Scientist: The target is a TF-B3 domain-containing protein from Camelineae: MVDTELYPDKPFDADSPWNILITLTPSDIGLSNMITFPKEIVENKMLPFLPDNFIGYLDFFDFDTEVVTTLTVKEDADGNFQFHGWSMVLQRKNYKTGDIIGFWSDAYNSRFNFQLLMIA

The starting nanobody, numbered sequentially along its chain, is: QVQLQESGGGSVQAGGSLRLSCVASGSTFPPVVMDWYRQAPGKQRELVAGINMLGNTAYGDFVKGRFTISRDNAKNTVYLQMDSLKPEDTAVYYCAARVVVGRADDIEYWGHGTQVTVSS

Colleague: All the structures and outcomes here are model predictions, with no experimental testing behind them.

Scientist: What does Ile107→Tyr do in the nanobody's CDR3?

Colleague: The modelled interface improves. Neither residue makes steady contact with the target, but the pose shifts, and the nanobody's Gly102 and Arg103 gain hydrogen bonds to target Thr23. The benefit therefore seems indirect, perhaps a matter of how CDR3 is held. This design becomes the baseline.

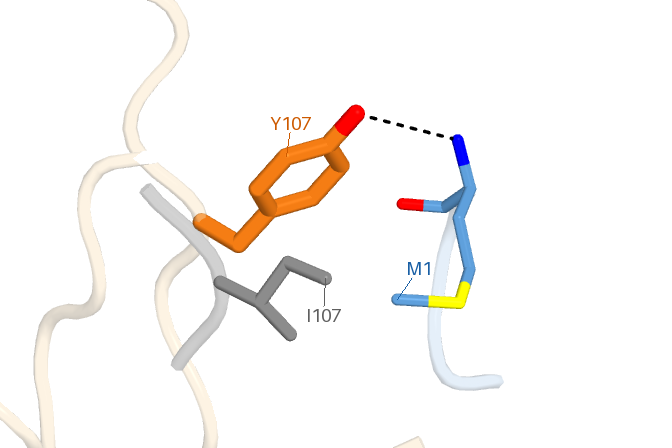
Ile107→Tyr is shown with target Met1, the old side chain in gray, the new one in orange and the target in blue. These views use one predicted model apiece and draw its polar contacts as dashes; a bond that most other predictions lack is treated as absent in the text.

Scientist: What about Thr57→Ser in CDR2 together with Arg103→Glu in CDR3?

Colleague: That design underperforms badly in silico, with no reliable pose. Thr57 only grazes target Trp18, whereas Arg103 hydrogen-bonds to the target backbone at Thr23 and Thr36, rests against Thr25 and forms a salt bridge with Asp28. Glutamate would face Asp28 with a like charge, making it the likelier cause, though the two mutations aren't separated.

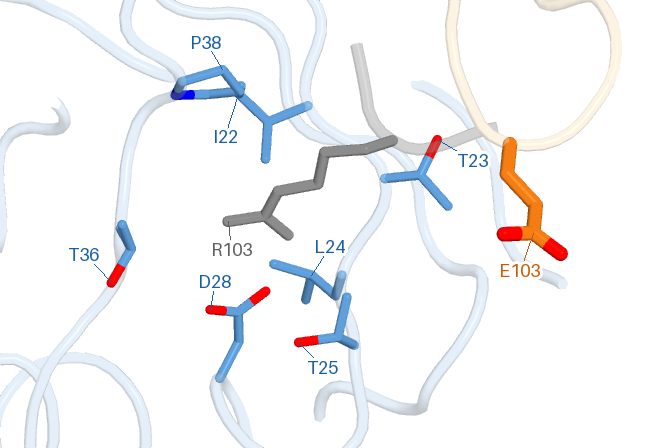
Arg103→Glu is overlaid on the earlier pose, with target Thr23, Thr25, Asp28 and Thr36.

Scientist: And Pro30→Leu, in CDR1?

Colleague: It is predicted to be very damaging. In the baseline, Pro30 lies against target Met118; with leucine, the model cannot place the nanobody with confidence. Both residues are nonpolar, so what matters may be proline's compact ring and its restraint on the loop backbone.

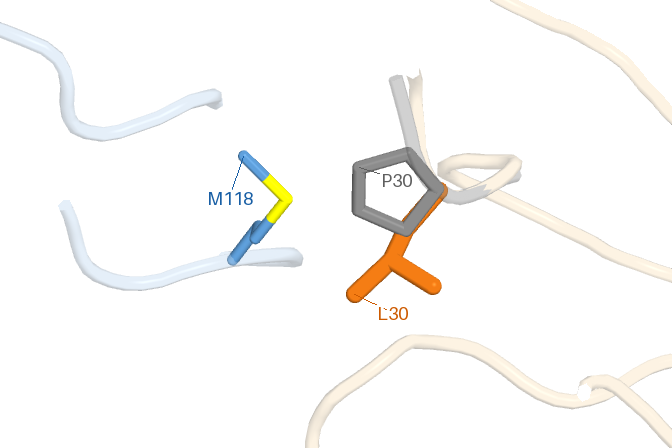
Pro30→Leu is overlaid on the earlier pose, with target Met118.

Scientist: How does Asn52→Arg fare in CDR2?

Colleague: Predicted binding is sharply reduced, and no dependable pose emerges. Asn52 sits against the target's Trp18 and Leu117. A long, charged side chain is probably hard to accommodate beside those hydrophobic residues.

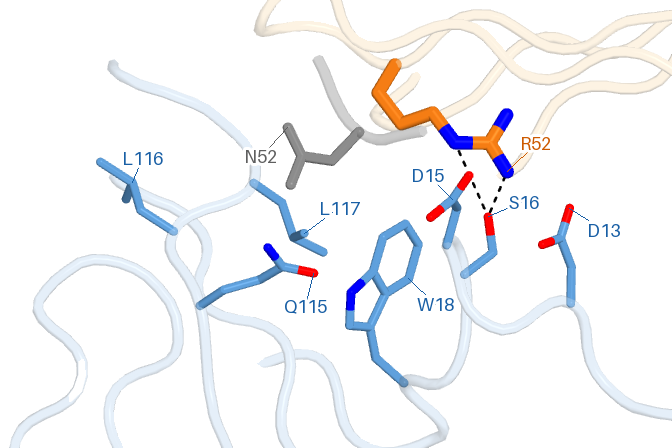
Asn52→Arg is shown with target residues including Trp18, Gln115 and Leu117.

Scientist: Does Leu54→Val, also in CDR2, make a difference?

Colleague: The modelled interface deteriorates severely. Leu54 touches target Leu116, Leu117 and Ile119, and its backbone hydrogen-bonds to that of Leu117. Valine keeps the bond and the contacts with Leu117 and Ile119, but misses Leu116. This suggests that the site needs leucine's reach as well as its hydrophobicity.

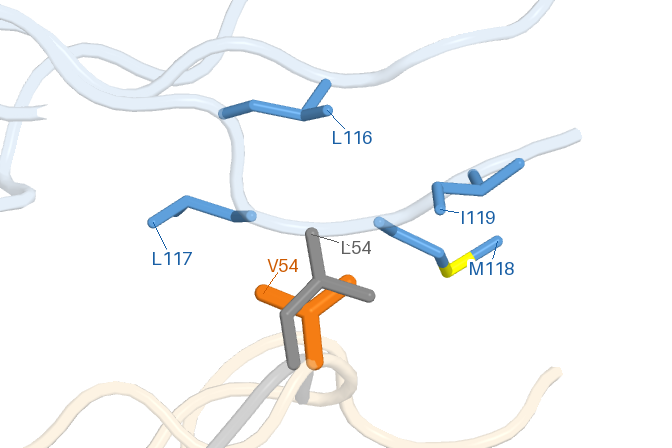
Leu54→Val is shown with target Leu116, Leu117, Met118 and Ile119.

Scientist: Suppose Met53→Gln in CDR2 is combined with Arg103→Phe in CDR3.

Colleague: The pair underperforms by a wide margin in silico, leaving no trustworthy pose. Met53 makes a main-chain hydrogen bond with target Leu117 and leans on Met118. Phenylalanine at 103 could provide neither arginine's salt bridge to target Asp28 nor its side-chain hydrogen bonding. That is a plausible cause, but glutamine may contribute too.

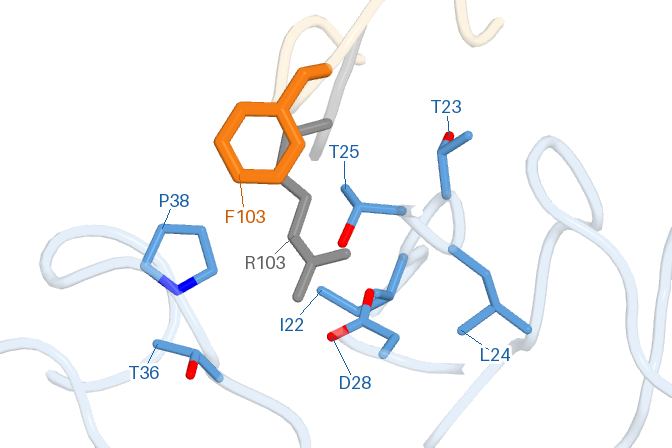
Arg103→Phe is overlaid on the earlier pose, with target Thr23, Thr25, Asp28 and Thr36.

Scientist: What happens with Arg98→Gly in CDR3?

Colleague: Predicted binding is greatly reduced, and the nanobody's placement becomes uncertain. Arg98 lies against target Phe12 and hydrogen-bonds to Ser16 and the backbone of Trp18. Glycine has no side chain to reach that target loop, and it may also loosen the base of CDR3.

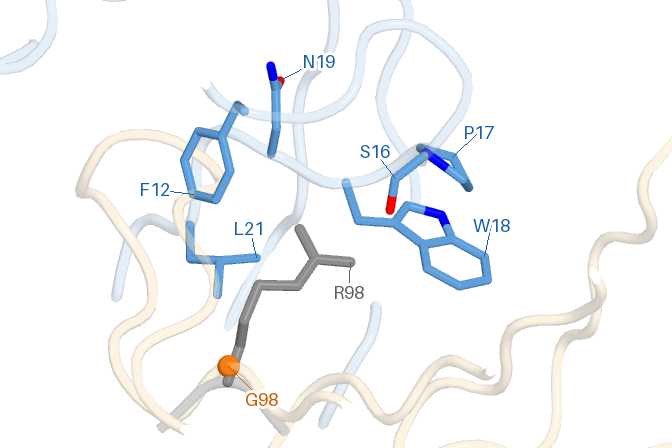
Arg98→Gly is overlaid on the earlier pose, with target Phe12, Ser16 and Trp18.

Scientist: How about Val32→Tyr in CDR1?

Colleague: That mutation is predicted to be highly damaging. Val32 nestles among the target's Ile100, Leu117 and Met118, while the tyrosine design has no convincing pose. A large ring with a polar hydroxyl is probably more than this hydrophobic patch can hold.

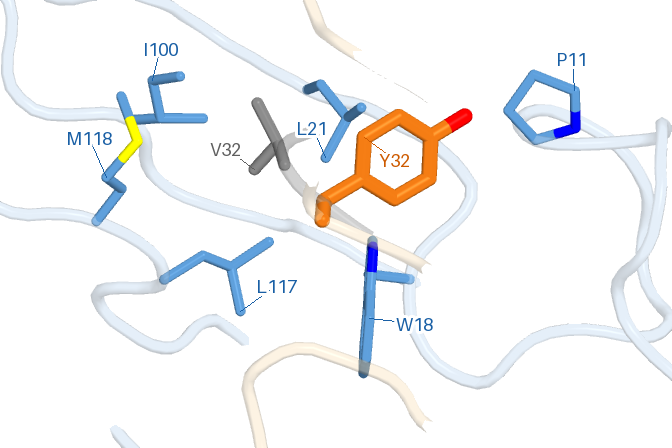
Val32→Tyr is shown with target residues including Ile100, Leu117 and Met118.

Scientist: Take Val33→Ile in CDR1 with Asn52→Ala in CDR2.

Colleague: Together they outperform the baseline in silico. Val33 touches only target Trp18, whereas isoleucine also reaches Leu21 and Leu117. Alanine at 52 gives up Trp18 but keeps Leu117. The nanobody's Asn56 also gains contact with Trp18 and Leu117, plus a hydrogen bond to the backbone of target Leu116.

Shrinking one side chain while enlarging the other may give a closer hydrophobic fit, though neither mutation can be credited alone. Both join Tyr107 in the baseline.

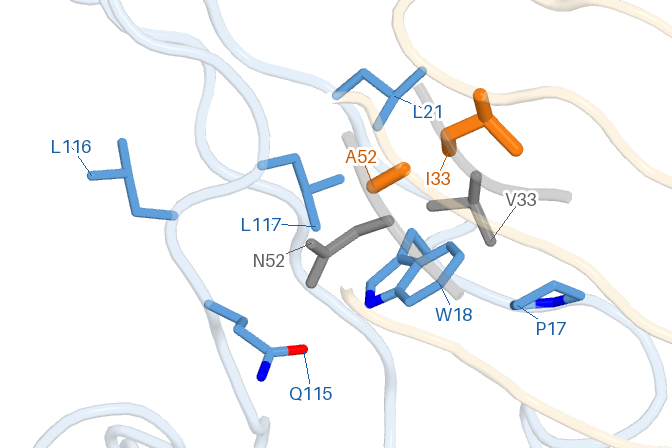
Val33→Ile and Asn52→Ala are shown with target Trp18, Leu21, Leu116 and Leu117.

Scientist: What does Met53→Asn do in CDR2?

Colleague: It is predicted to be advantageous, and it is carried forward. Like methionine, asparagine keeps the backbone hydrogen bond with target Leu117 and touches Met118. Elsewhere, the nanobody's Leu47 loses target Asp15, and its Val100 loses target Ile100. The contacts don't explain the gain, although asparagine often suits tight turns and might favor this loop's shape.

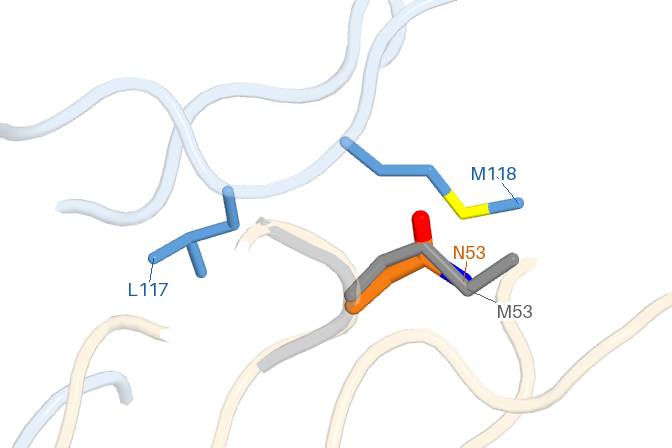
Met53→Asn is shown with target Leu117 and Met118.

Scientist: And Val100→Trp in the nanobody's CDR3?

Colleague: The modelled interface deteriorates greatly. Valine rests on target Leu21, while tryptophan instead touches target Ile100 and Thr23, hydrogen-bonding to the latter. The pose shifts, and the nanobody's Pro30, Arg98 and Arg103 lose contact with Met118, Leu21 and Ile22, respectively. The bulky ring seems to make its own contacts at the expense of the wider fit.

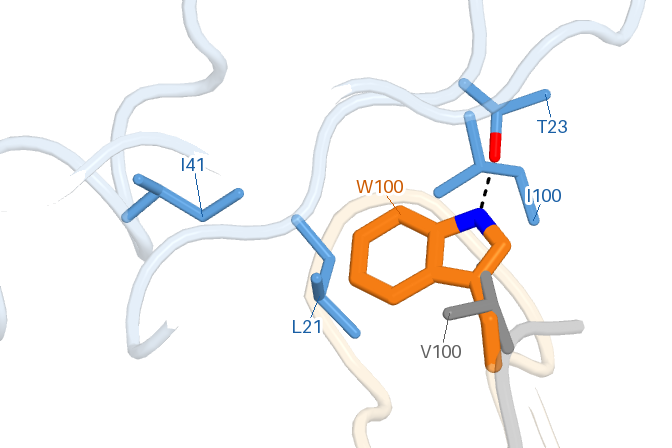
Val100→Trp is shown with target Leu21, Thr23, Ile41 and Ile100, the old binder overlaid on the new pose.

Scientist: What comes of Ile33→Trp in CDR1 plus Asn56→Val in CDR2?

Colleague: Predicted binding is much reduced. Tryptophan retains target Trp18 but loses Leu21 and Leu117. Valine retains only target Gln115, giving up Trp18, Leu117 and the hydrogen bond to Leu116's backbone. The nanobody's Val100 regains target Ile100, but its Ala58 and Ala104 part from Pro17 and Ile41. Excess bulk at 33, the missing amide at 56, or both could be responsible.

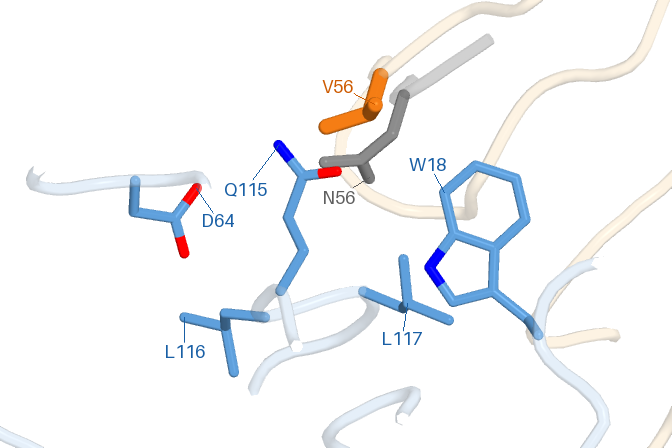
Asn56→Val is shown with target Trp18, Gln115, Leu116 and Leu117.

Scientist: How do Asn53→Ile in CDR2 and Gly102→Ala in CDR3 perform together?

Colleague: They underperform heavily in silico. Isoleucine still touches target Met118 but lacks the backbone hydrogen bond with Leu117. Alanine loses glycine's backbone bond to target Thr23 and merely brushes it. In the shifted pose, the nanobody's Val100 and Ala104 pick up target Ile100 and Pro38, while Arg103 loses Ile22. Both loops thus lose a hold on a target strand, and this design can't apportion the cost.

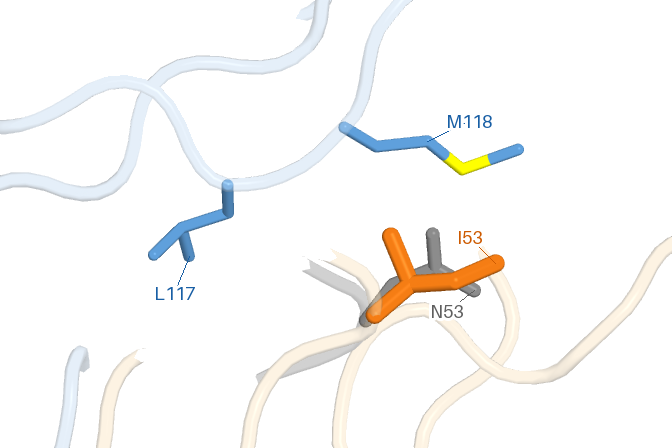
Asn53→Ile is shown with target Leu117 and Met118.

Scientist: What about Tyr59→Asp in CDR2?

Colleague: Predicted binding is essentially unchanged. Neither residue touches the target consistently, which may explain the tolerance. The pose does move: the nanobody's framework Tyr37 gains a hydrogen bond to target Lys10 and its Val100 meets target Ile100, while Asn56 loses Leu117. With no net benefit, the baseline keeps Tyr59.

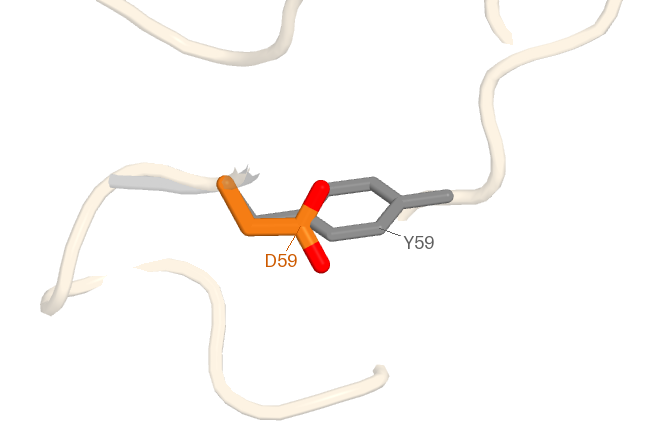
Tyr59→Asp is shown with the old binder overlaid on the new pose and no target residue close enough to draw.

Scientist: And Leu54→Phe in CDR2?

Colleague: Here the modelled interface deteriorates drastically. Leucine lies along the target from Leu116 to Ile119, with a backbone bond to Leu117. The pose shifts, and phenylalanine ends up against a different patch, target Phe49, Leu50 and Pro51. Given that valine also fares poorly, the original site appears selective for leucine's size and shape.

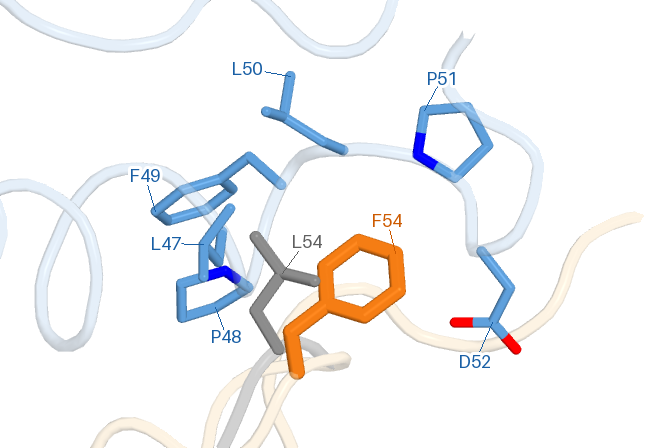
Leu54→Phe is shown with target Phe49, Leu50 and Pro51, the old binder overlaid on the new pose.

Scientist: What is the effect of Val32→Leu in CDR1?

Colleague: It underperforms in silico. Leucine keeps valine's contacts with target Ile100, Leu117 and Met118 and adds Leu21, but the nanobody's Arg98 loses its own contact with Leu21. The longer side chain may crowd the site. Taken with the tyrosine result, this suggests there is little room beyond valine.

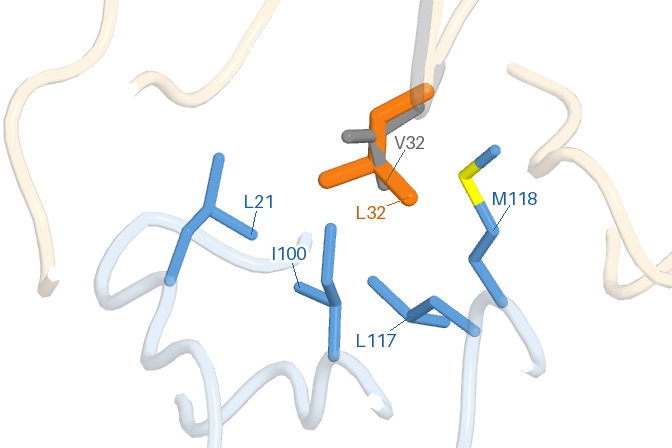
Val32→Leu is shown with target Leu21, Ile100, Leu117 and Met118.

Scientist: How does Pro31→Ser, also in CDR1, turn out?

Colleague: It is predicted to be tolerated, without a clear gain, so Pro31 stays. Either residue only skims target Met118. Position 31 seems peripheral, and the loop apparently manages without this proline's rigidity.

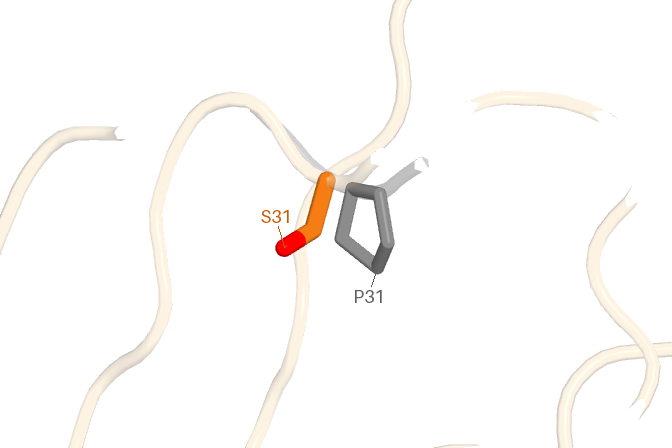
Pro31→Ser is shown with no target residue close enough to draw.

Scientist: What does Asn53→Ile do by itself?

Colleague: Predicted binding is reduced, so the baseline stands. Contact with target Met118 remains, but the backbone bond to Leu117 disappears again. The nanobody's Pro30 loses Met118, while its Val100 gains target Ile100. Methionine and asparagine both support that bond, so isoleucine's branching close to the backbone may be the problem. The loss is smaller than with Gly102→Ala included, implying that alanine adds a cost in that pairing.

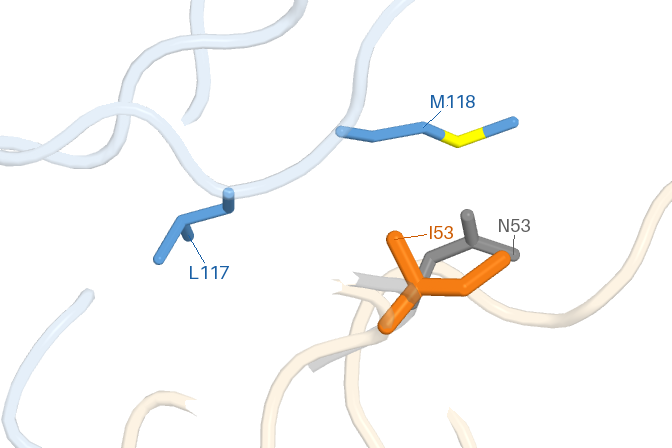
Asn53→Ile as a single mutation is shown with target Leu117 and Met118.

Scientist: Which design is best overall?

Colleague: The one carrying Val33→Ile, Asn52→Ala, Met53→Asn and Ile107→Tyr. It far outperforms the starting nanobody in silico, and its interface is predicted with confidence.

Its sequence is: QVQLQESGGGSVQAGGSLRLSCVASGSTFPPVIMDWYRQAPGKQRELVAGIANLGNTAYGDFVKGRFTISRDNAKNTVYLQMDSLKPEDTAVYYCAARVVVGRADDYEYWGHGTQVTVSS

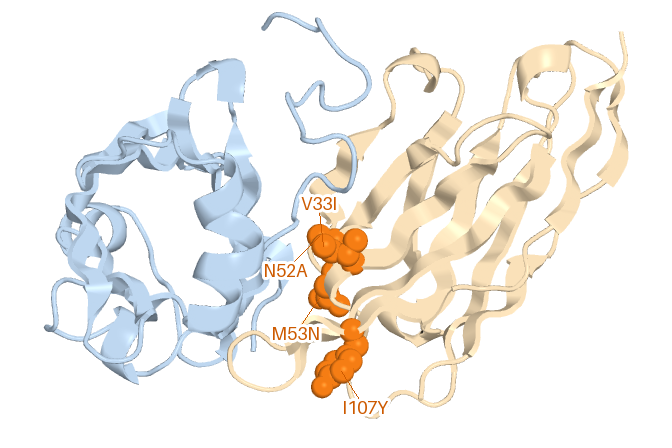
The final complex shows the target in pale blue, the nanobody in pale orange and the side chains that differ from the start as orange spheres.

Scientist: So what does this target want from a binder?

Colleague: The predictions favor closely sized nonpolar side chains against the target's Trp18, Leu21, Ile100 and Leu116 to Ile119. On the nanobody, that means Pro30, Val32, Leu54 and Val100, along with Ile33 and Ala52, whose benefit is seen only as a pair.

They also favor hydrogen bonds along the target's strands. Asn53 and Leu54 bond through their backbones to target Leu117, Asn56 bonds to Leu116, and Gly102 and Arg103 bond to Thr23. Arginine suits position 98, where it reaches the target's Ser16, Trp18 and Asn19. It also appears to suit 103, opposite target Asp28, although every replacement there comes with a second mutation. The nanobody's Asp106 adds a salt bridge to target Lys45, and Tyr107 seems to help indirectly.

Nanobody positions 31 and 59 accept the substitutions tried. The changes to avoid, on these predictions, are extra bulk at 32 or 100, arginine at 52, isoleucine at 53, a shorter or aromatic side chain at 54, and the loss of Pro30 or either interface arginine.